Nanobody design against Hfq from Armatimonadota

Target, the RNA-binding protein Hfq: MNKSPLNLQDMFLNQVRKENIGVTIYLIGGVQLRGHVRGFDAFTILLESVGKPTQLVYKHAVTSIVPARPVPNFYSEVHRELSGEKLEREQQPASTTTSQS

Starting nanobody (VHH): QVQLVESGGGSAQPGGSLRLSCAVSGSIPNAIAYGWFRQAPGKQRELVARIIAYVGRTNYADSVKGRFTISRDNGWNTVYLQSNSLKPEDSAVYYCNVIFLKFNGPPLKDYWGQGTQVTVSS

Predicted starting complex, target first:
Amino acid sequence: MNKSPLNLQDMFLNQVRKENIGVTIYLIGGVQLRGHVRGFDAFTILLESVGKPTQLVYKHAVTSIVPARPVPNFYSEVHRELSGEKLEREQQPASTTTSQS
Amino acid sequence: QVQLVESGGGSAQPGGSLRLSCAVSGSIPNAIAYGWFRQAPGKQRELVARIIAYVGRTNYADSVKGRFTISRDNGWNTVYLQSNSLKPEDSAVYYCNVIFLKFNGPPLKDYWGQGTQVTVSS
């Protein structure tokens, strides 16, 4: 059995890295870092920022990461993972009232 | 600190409508899903409707499909449940839920409101 889909943190990081989506990383204490995720492992995130040396950010210091634009594949995975708790997959087109633009 | 406050509950006749609102306050920079759950006396809490942040995909319990619609404002500061064609079996306490993606511990954290009562007369 593959347990990789349960690691939403790594799925999110991989999607923003692959799609070159800029992020704001919020740290404990309120510090914000802006840049692009270039890599990560179990403990760290490699962040490239314009005009700064590339930074190694420890995950334990991160409270949240906000993408600069939607990451649709990640959120489709979230939908699927949350629905796996006995909720039937939606077979009809969903109401789509929530696109930010 | 995140706070969720439900409103719009109350009494309705069968076939009536109610619009529930959930005001979301506090900083939630990485909320990934918003939902409505309900719990009737003697029953387990059940998912009624869920909407995924950003992409707006929705999911509904079979018992409410076609009758209930989850939506939100542009800022995700308020999430709504439009509850039409109400039935006595829809009577329950309705809870707003937000799921938050964390990176410094377990990946998912739920926040819950205090609930609002919906009563549909029989």

The site spanned Hfq's helical residues Leu8, Gln9, Phe12 and Leu13, the stretch from His60 to Val66, and a helical face running from Phe74 to Ser83, with Leu87 to Gln92 just beyond. The starting binder's CDR3 lay against the first two regions, while CDR2 and part of CDR1 covered the third. Numbering is sequential along each chain, with no antibody scheme applied, and every change is in the binder. All structures and outcomes here came from prediction, and none was measured in a lab.

Trial 1. Phe103→Tyr/Asn104→Met ranked far below the starting design, which remained the running best. In CDR3, Phe103 had nestled among Hfq's Gln9, Phe12, Leu13, Val62 and Ile65, and Asn104 had rested on the target's His60 and Val62. The variant could not be placed with confidence. A tyrosine hydroxyl may be costly in that largely nonpolar pocket, though the methionine could also be responsible.

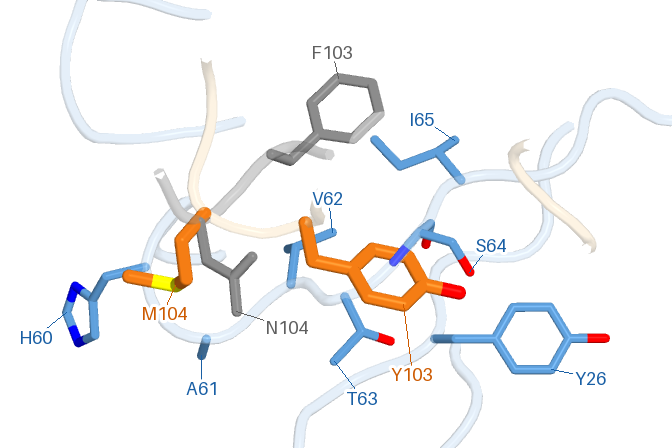
Phe103→Tyr/Asn104→Met overlaid on the earlier pose near Hfq's His60, Val62 and Ile65, with old side chains gray, new ones orange and target residues blue. The close-ups each come from a single predicted structure, whose polar contacts are dashed; a bond that most other predictions lack is treated as absent in the text.

Trial 2. With Ala53→Leu/Arg57→Leu/Phe103→Asp, predicted affinity fell sharply and the changes were dropped. In CDR2, Ala53 had touched Hfq's Tyr75 and Arg57 its His79. No reliable pose emerged. Putting a charge where the Phe103 ring had been is the likeliest cause, since burying a carboxylate strips it of water.

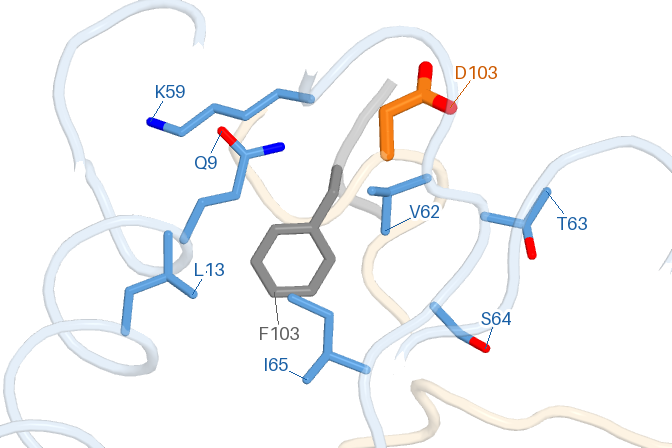
Phe103→Asp overlaid on the earlier pose beside Hfq's Gln9, Leu13, Val62 and Ile65.

Trial 3. Pro29→His/Ile32→Leu ranked far higher and became the running best. In CDR1, proline had only grazed Hfq's Val66, whereas histidine packed against it. Leu32 kept isoleucine's contacts with the target's Phe74 and Val78 but gave up Tyr75. The pose shifted: binder Arg50 left Hfq's Leu82, Pro107 reached Hfq's Glu88, and Lys109 formed a salt bridge with Hfq's Glu90. A better CDR1 fit may have reseated the binder, but neither change was tested alone.

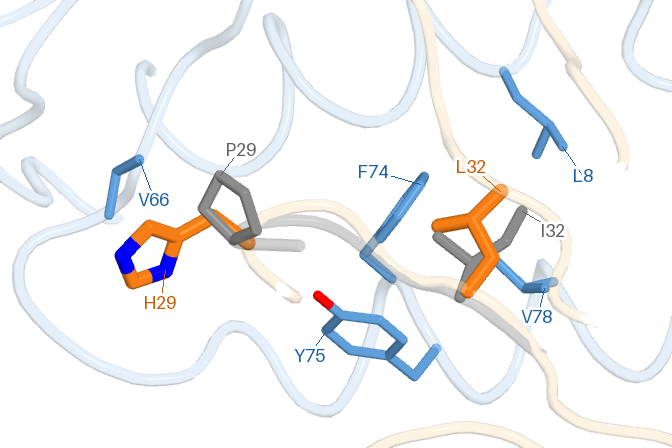
Pro29→His/Ile32→Leu near Hfq's Val66, Phe74, Tyr75 and Val78, with the old binder overlaid on the new pose.

Trial 4. Ala31→Gly/Thr58→Phe/Asp110→Lys ranked much lower and was discarded. Ala31 and Thr58 had hardly met the target, and their replacements made no lasting contact. Asp110 in CDR3 had formed a salt bridge with Hfq's Arg89, a residue that lysine would be expected to repel. The bridge vanished, the pose moved, and binder His29 and Ile52 lost the target's Val66 and Tyr75, respectively.

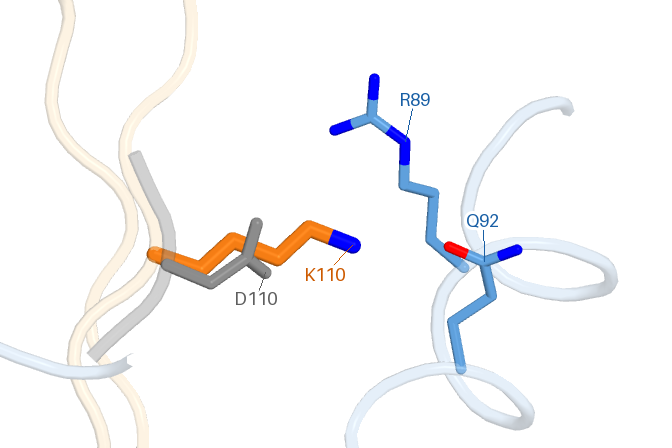
Asp110→Lys with Hfq's Arg89 and Gln92.

Trial 5. Predicted affinity fell steeply with Arg57→Glu/Asp110→Glu, leaving the running best in place. Glu57 still lay against Hfq's His79 but lacked arginine's hydrogen bond to it. Glu110 kept the bridge to the target's Arg89, packed against it, and added a backbone hydrogen bond with the target's Glu90. Elsewhere, binder Lys102 gained a salt bridge to that glutamate and Ile52 lost Hfq's Val78. These mixed contacts do not explain so large a fall.

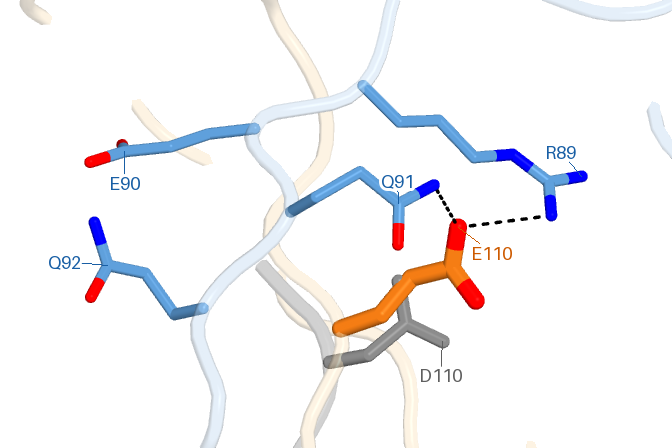
Asp110→Glu with Hfq's Arg89, Glu90, Gln91 and Gln92.

Trial 6. Gly105→Thr/Leu108→Tyr, both in CDR3, ranked lower and was not kept. Glycine's backbone had hydrogen-bonded to Hfq's Gln9, and threonine lost that link, perhaps because it allows fewer backbone shapes. Leu108 had engaged the target's Leu8, Leu87, Arg89 and Glu90. Tyrosine retained only Leu8, though it added a hydrogen bond to that residue's backbone.

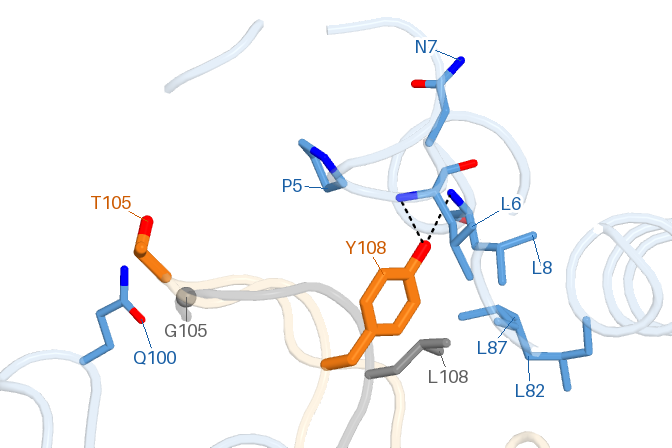
Gly105→Thr/Leu108→Tyr with Hfq's Asn7, Leu8, Leu82 and Leu87.

Trial 7. Arg50→Phe/Leu101→Phe/Pro106→Glu ranked far lower and was set aside. Arg50 had sat near the like-charged Arg89 of Hfq, Leu101 against the target's Leu8, Gln9, Phe12 and Phe74, and Pro106 against its Arg89 and Glu90. The variant had no dependable pose. Any relief of repulsion may have been outweighed by extra bulk, or by replacing a rigid proline with an acid near Hfq's Glu90.

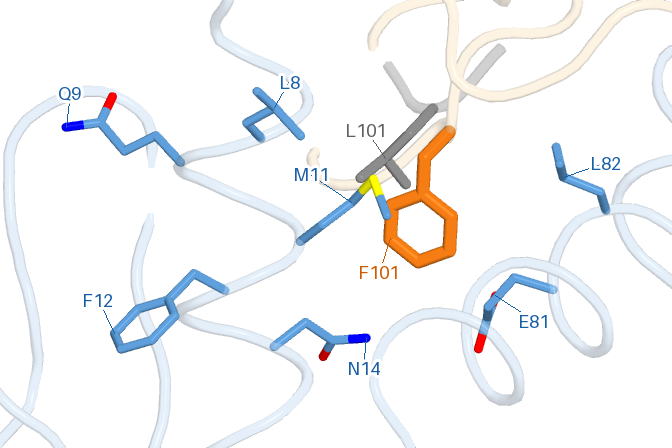
Leu101→Phe with Hfq's Leu8, Gln9 and Phe12.

Trial 8. Phe103→Arg/Gly105→Leu/Tyr111→Trp brought a large fall in predicted affinity and was abandoned. Tyr111 had made no regular contact, but the other two changes put a charge at the pocket-filling position and a side chain on the glycine that bonded to Hfq's Gln9. Either could explain why no convincing pose was found.

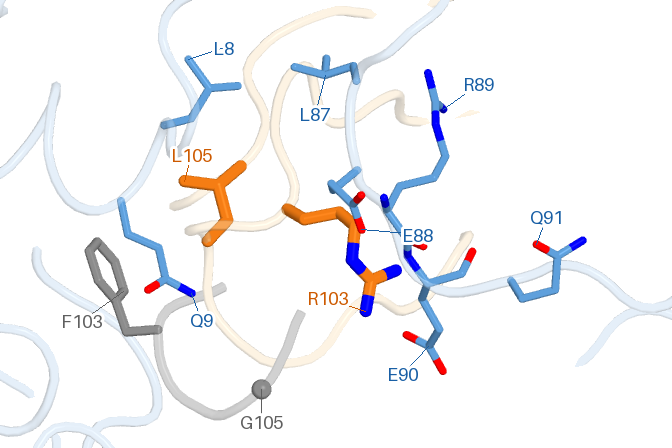
Phe103→Arg/Gly105→Leu overlaid on the earlier pose near Hfq's Leu8, Gln9, Arg89 and Glu90.

Trial 9. Leu101→Phe/Lys102→Ser ranked below the running best, which stood. Phe101 reached the same four target residues as leucine, and Ser102 kept the backbone hydrogen bond to Hfq's Gln9. The losses lay elsewhere: binder Asn30 lost its hydrogen bond to the target's Ile65 backbone, Ile52 lost the target's Val78, and Phe103 the target's Ser64. The larger ring may have nudged the interface apart, though it still allowed a pose here.

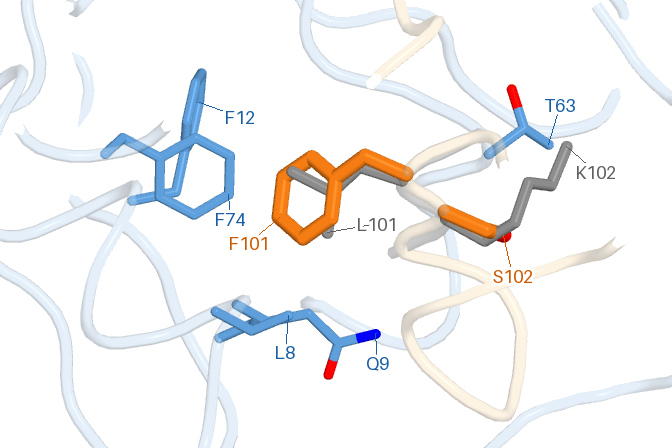
Leu101→Phe/Lys102→Ser with Hfq's Leu8, Gln9, Phe12 and Phe74.

Trial 10. Predicted affinity fell with Tyr54→Phe/Asp110→Phe, so neither change was retained. At CDR2 position 54, the ring stayed on Hfq's Pro70 and Tyr75 but lost its Pro72. Phe110 could not pair with the target's Arg89 and merely brushed its Leu87. In the shifted pose, binder Pro106 and Pro107 also left Hfq's Glu90 and Glu88, suggesting that the salt bridge had helped hold this part of CDR3.

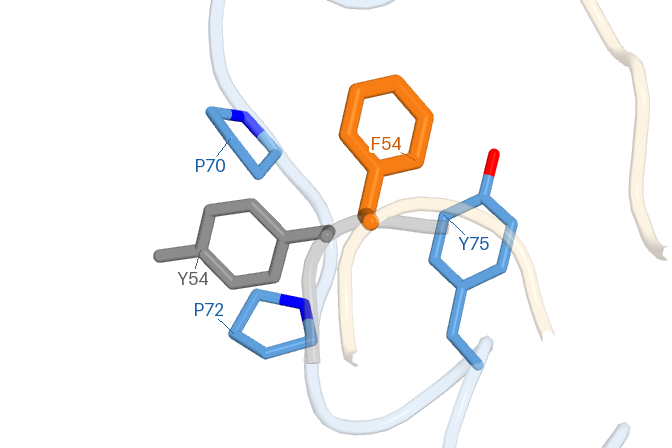
Tyr54→Phe with Hfq's Pro70, Pro72 and Tyr75.

Trial 11. Ile99→Ala/Asp110→Asn ranked far lower and went no further. Ile99 in CDR3 had packed against Hfq's Leu82, which alanine was probably too short to reach. Asparagine resembles aspartate in shape but lacks its charge, and the bridge to the target's Arg89 disappeared. The binder moved, and Asn30 again lost its bond to Hfq's Ile65.

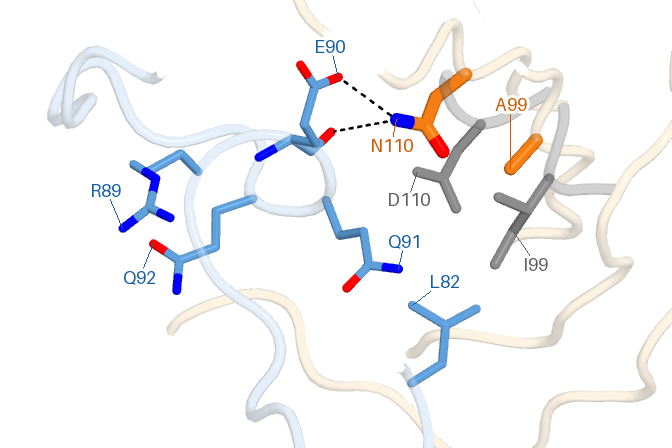
Ile99→Ala/Asp110→Asn with Hfq's Leu82, Arg89, Glu90 and Gln91.

Trial 12. Ala31→Leu/Arg57→Glu/Asp110→Glu ranked higher and took over as the running best. The two glutamates made the same contacts as in trial 5, which ranked far lower, so Leu31 accounted for the difference between these variants. Yet leucine, like alanine, only skimmed Hfq's Tyr75. Its effect was probably indirect, perhaps through the shape of CDR1: binder His29 now packed against the target's Tyr26 and Ser64 and hydrogen-bonded to that serine. Binder Leu101 meanwhile lost Hfq's Phe74.

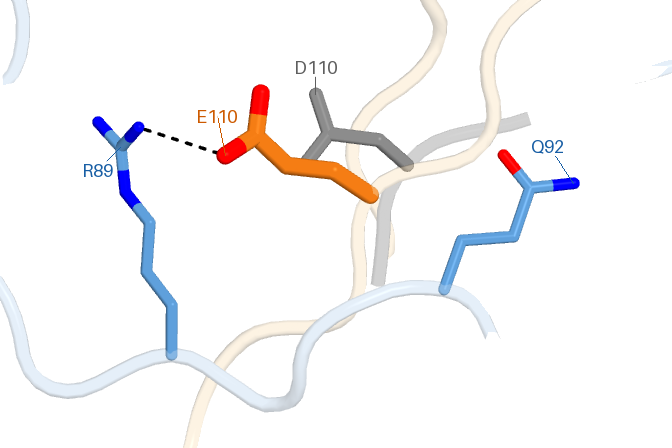
Asp110→Glu beside Hfq's Arg89 and Gln92.

Trial 13. Leu32→His/Pro107→Asn sent predicted affinity far down and was discarded. Leu32 had rested on Hfq's Phe74 and Val78, and Pro107 on its Glu88. No trustworthy pose remained. A polar histidine probably suits that hydrophobic patch poorly, and losing the proline may have loosened CDR3.

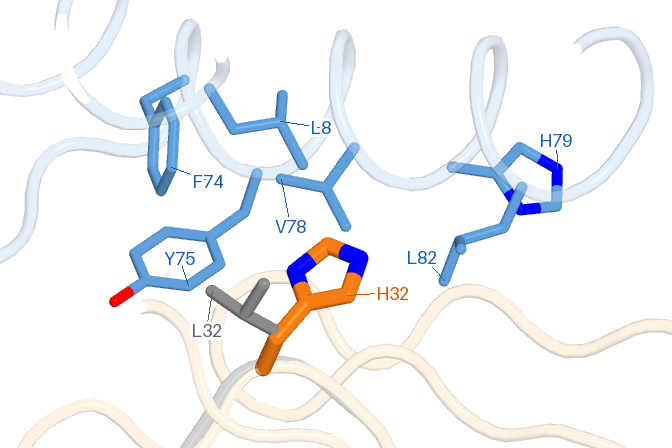
Leu32→His overlaid on the earlier pose near Hfq's Phe74, Tyr75 and Val78.

Trial 14. Ile99→Val/Phe103→Leu ranked well below the running best and was dropped. Both changes preserved hydrophobic character but removed volume, one opposite Hfq's Leu82 and the other in the pocket lined by its Phe12, Leu13, Val62 and Ile65. The variant could not be confidently positioned, which suggests that size and shape mattered at one or both positions.

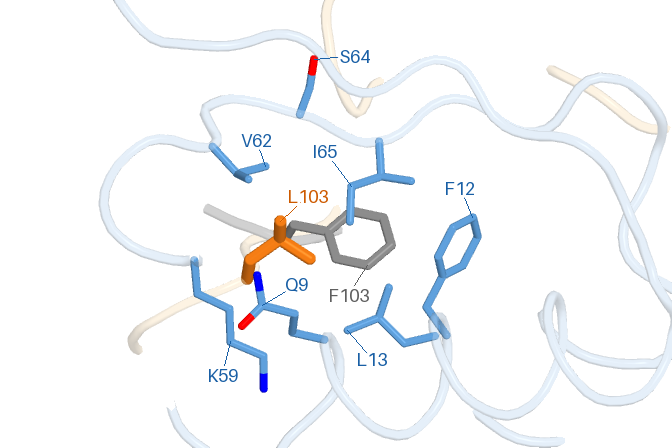
Phe103→Leu with Hfq's Phe12, Leu13, Val62 and Ile65.

Trial 15. Predicted affinity rose with Tyr54→Gly/Lys102→Thr, and this variant became the running best. Thr102 kept the backbone bond to Hfq's Gln9 but gave up lysine's salt bridge with the target's Glu90. Gly54 scarcely reached Hfq's Tyr75, which tyrosine had packed against, and binder Val55 lost it too as the pose shifted. The contacts do not explain the rise, although glycine may have eased the CDR2 turn.

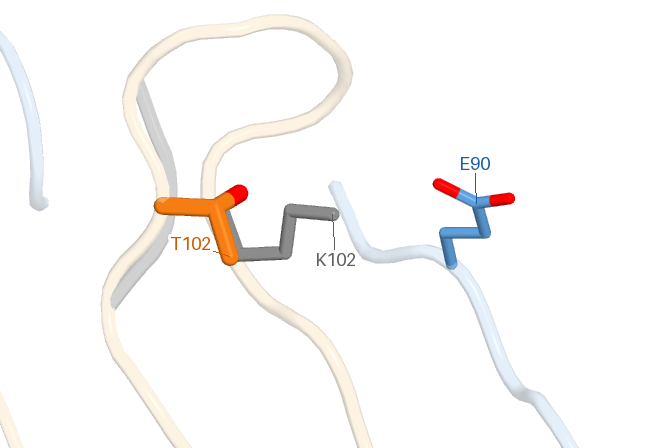
Lys102→Thr with Hfq's Glu90.

Trial 16. Ile52→Val/Tyr111→Phe ranked about level with the running best and did not replace it. Despite a shift in pose, the shorter valine still reached Hfq's Tyr75, Val78 and His79 from CDR2. Neither ring at binder position 111 made steady contact, so the missing hydroxyl probably mattered little.

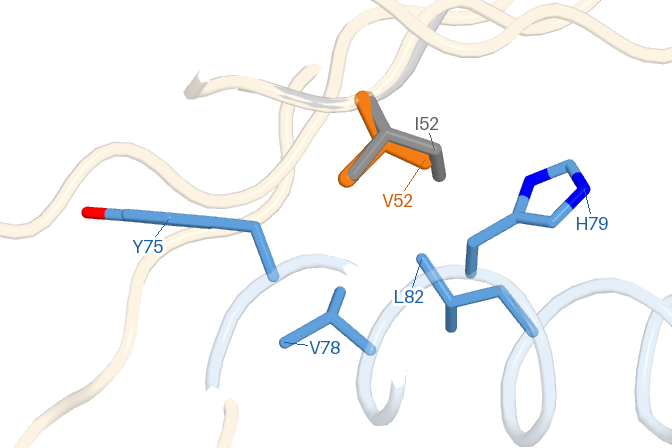
Ile52→Val with Hfq's Tyr75, Val78 and His79.

Trial 17. Ile99→Leu/Gly105→Leu/Pro106→Phe ranked much lower and was not carried forward. Ile99 had packed on Hfq's Leu82 and Pro106 on its Glu90, while Gly105 lightly touched its Gln9. The pose moved, and none of the replacements held a contact. Altered branching at 99 and two bulky residues in place of glycine and proline may have reshaped CDR3.

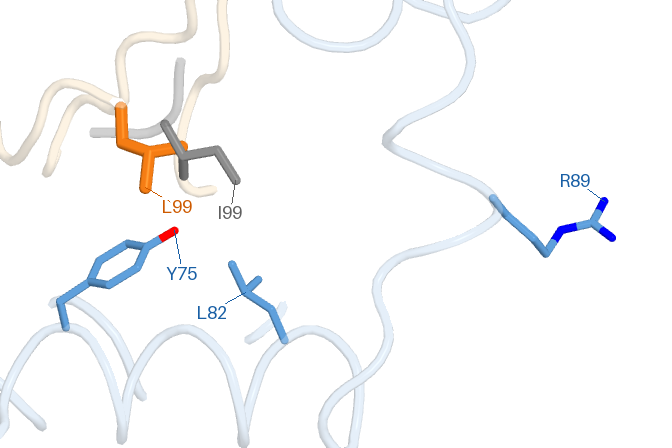
Ile99→Leu with Hfq's Tyr75, Leu82 and Arg89.

Trial 18. With His29→Phe/Ile52→Val/Asn104→Gly, predicted affinity fell heavily and the running best stayed. Phe29 packed against Hfq's Tyr26 and Val66 but could not make histidine's hydrogen bond to the target's Ser64. Gly104 exchanged asparagine's packing on Hfq's His60 for glancing contacts. Val52 kept its partners, as in trial 16, so the other two changes are the likelier causes.

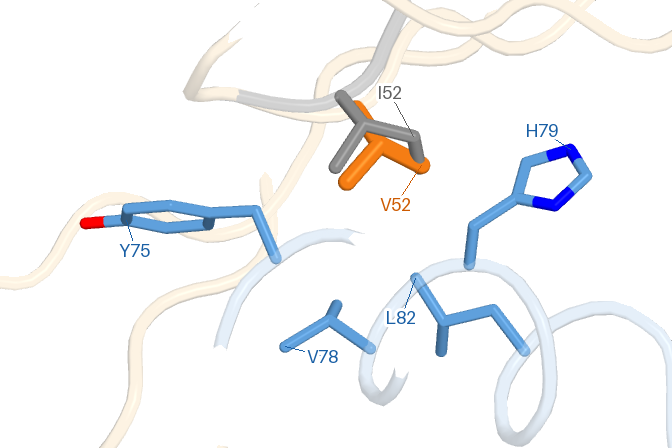
Ile52→Val beside Hfq's Tyr75, Val78, His79 and Leu82.

The overall best came from trial 15. It carried Pro29→His/Ala31→Leu/Ile32→Leu/Tyr54→Gly/Arg57→Glu/Lys102→Thr/Asp110→Glu, had a confidently predicted interface, and ranked far above the start.

Final design: QVQLVESGGGSAQPGGSLRLSCAVSGSIHNLLAYGWFRQAPGKQRELVARIIAGVGETNYADSVKGRFTISRDNGWNTVYLQSNSLKPEDSAVYYCNVIFLTFNGPPLKEYWGQGTQVTVSS

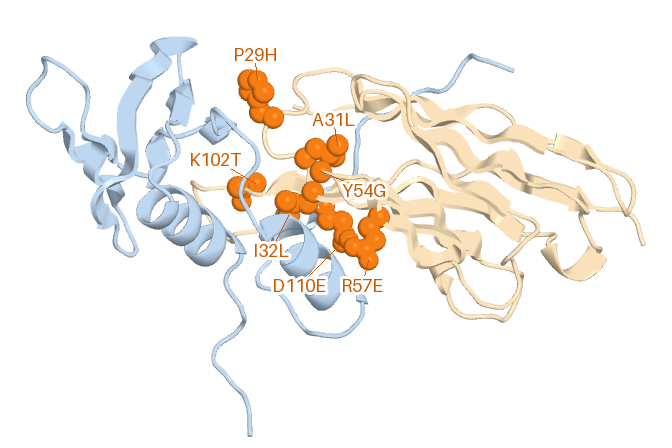
The whole final complex, with Hfq pale blue, the binder pale orange, and side chains that differ from the start as orange spheres.

In CDR3, the predictions favored phenylalanine at 103, in the pocket formed by Hfq's Gln9, Phe12, Leu13, Val62 and Ile65. Every variant that replaced it lost a reliable pose, although each carried other changes. They also favored Leu101 against the target's Leu8 and Phe12, a backbone hydrogen bond from 102 to its Gln9, isoleucine at 99 against its Leu82, and an acidic residue at 110 opposite its Arg89.

In CDR1, the predictions favored histidine at 29, which both packed and hydrogen-bonded at Hfq's Ser64, beside the bond from Asn30 to the target's Ile65 backbone. Leucine was preferred at 31, apparently for indirect reasons, and suited position 32 against the target's Phe74 and Val78. In CDR2, isoleucine or valine at 52 fitted Hfq's Tyr75, Val78 and His79, while a ring at 54 was dispensable.

On evidence drawn mostly from combined changes, the predictions argued against polar or charged side chains at binder positions 32 and 103, loss of the negative charge at 110, added bulk at 101 or 105, and replacement of the prolines at 106 and 107.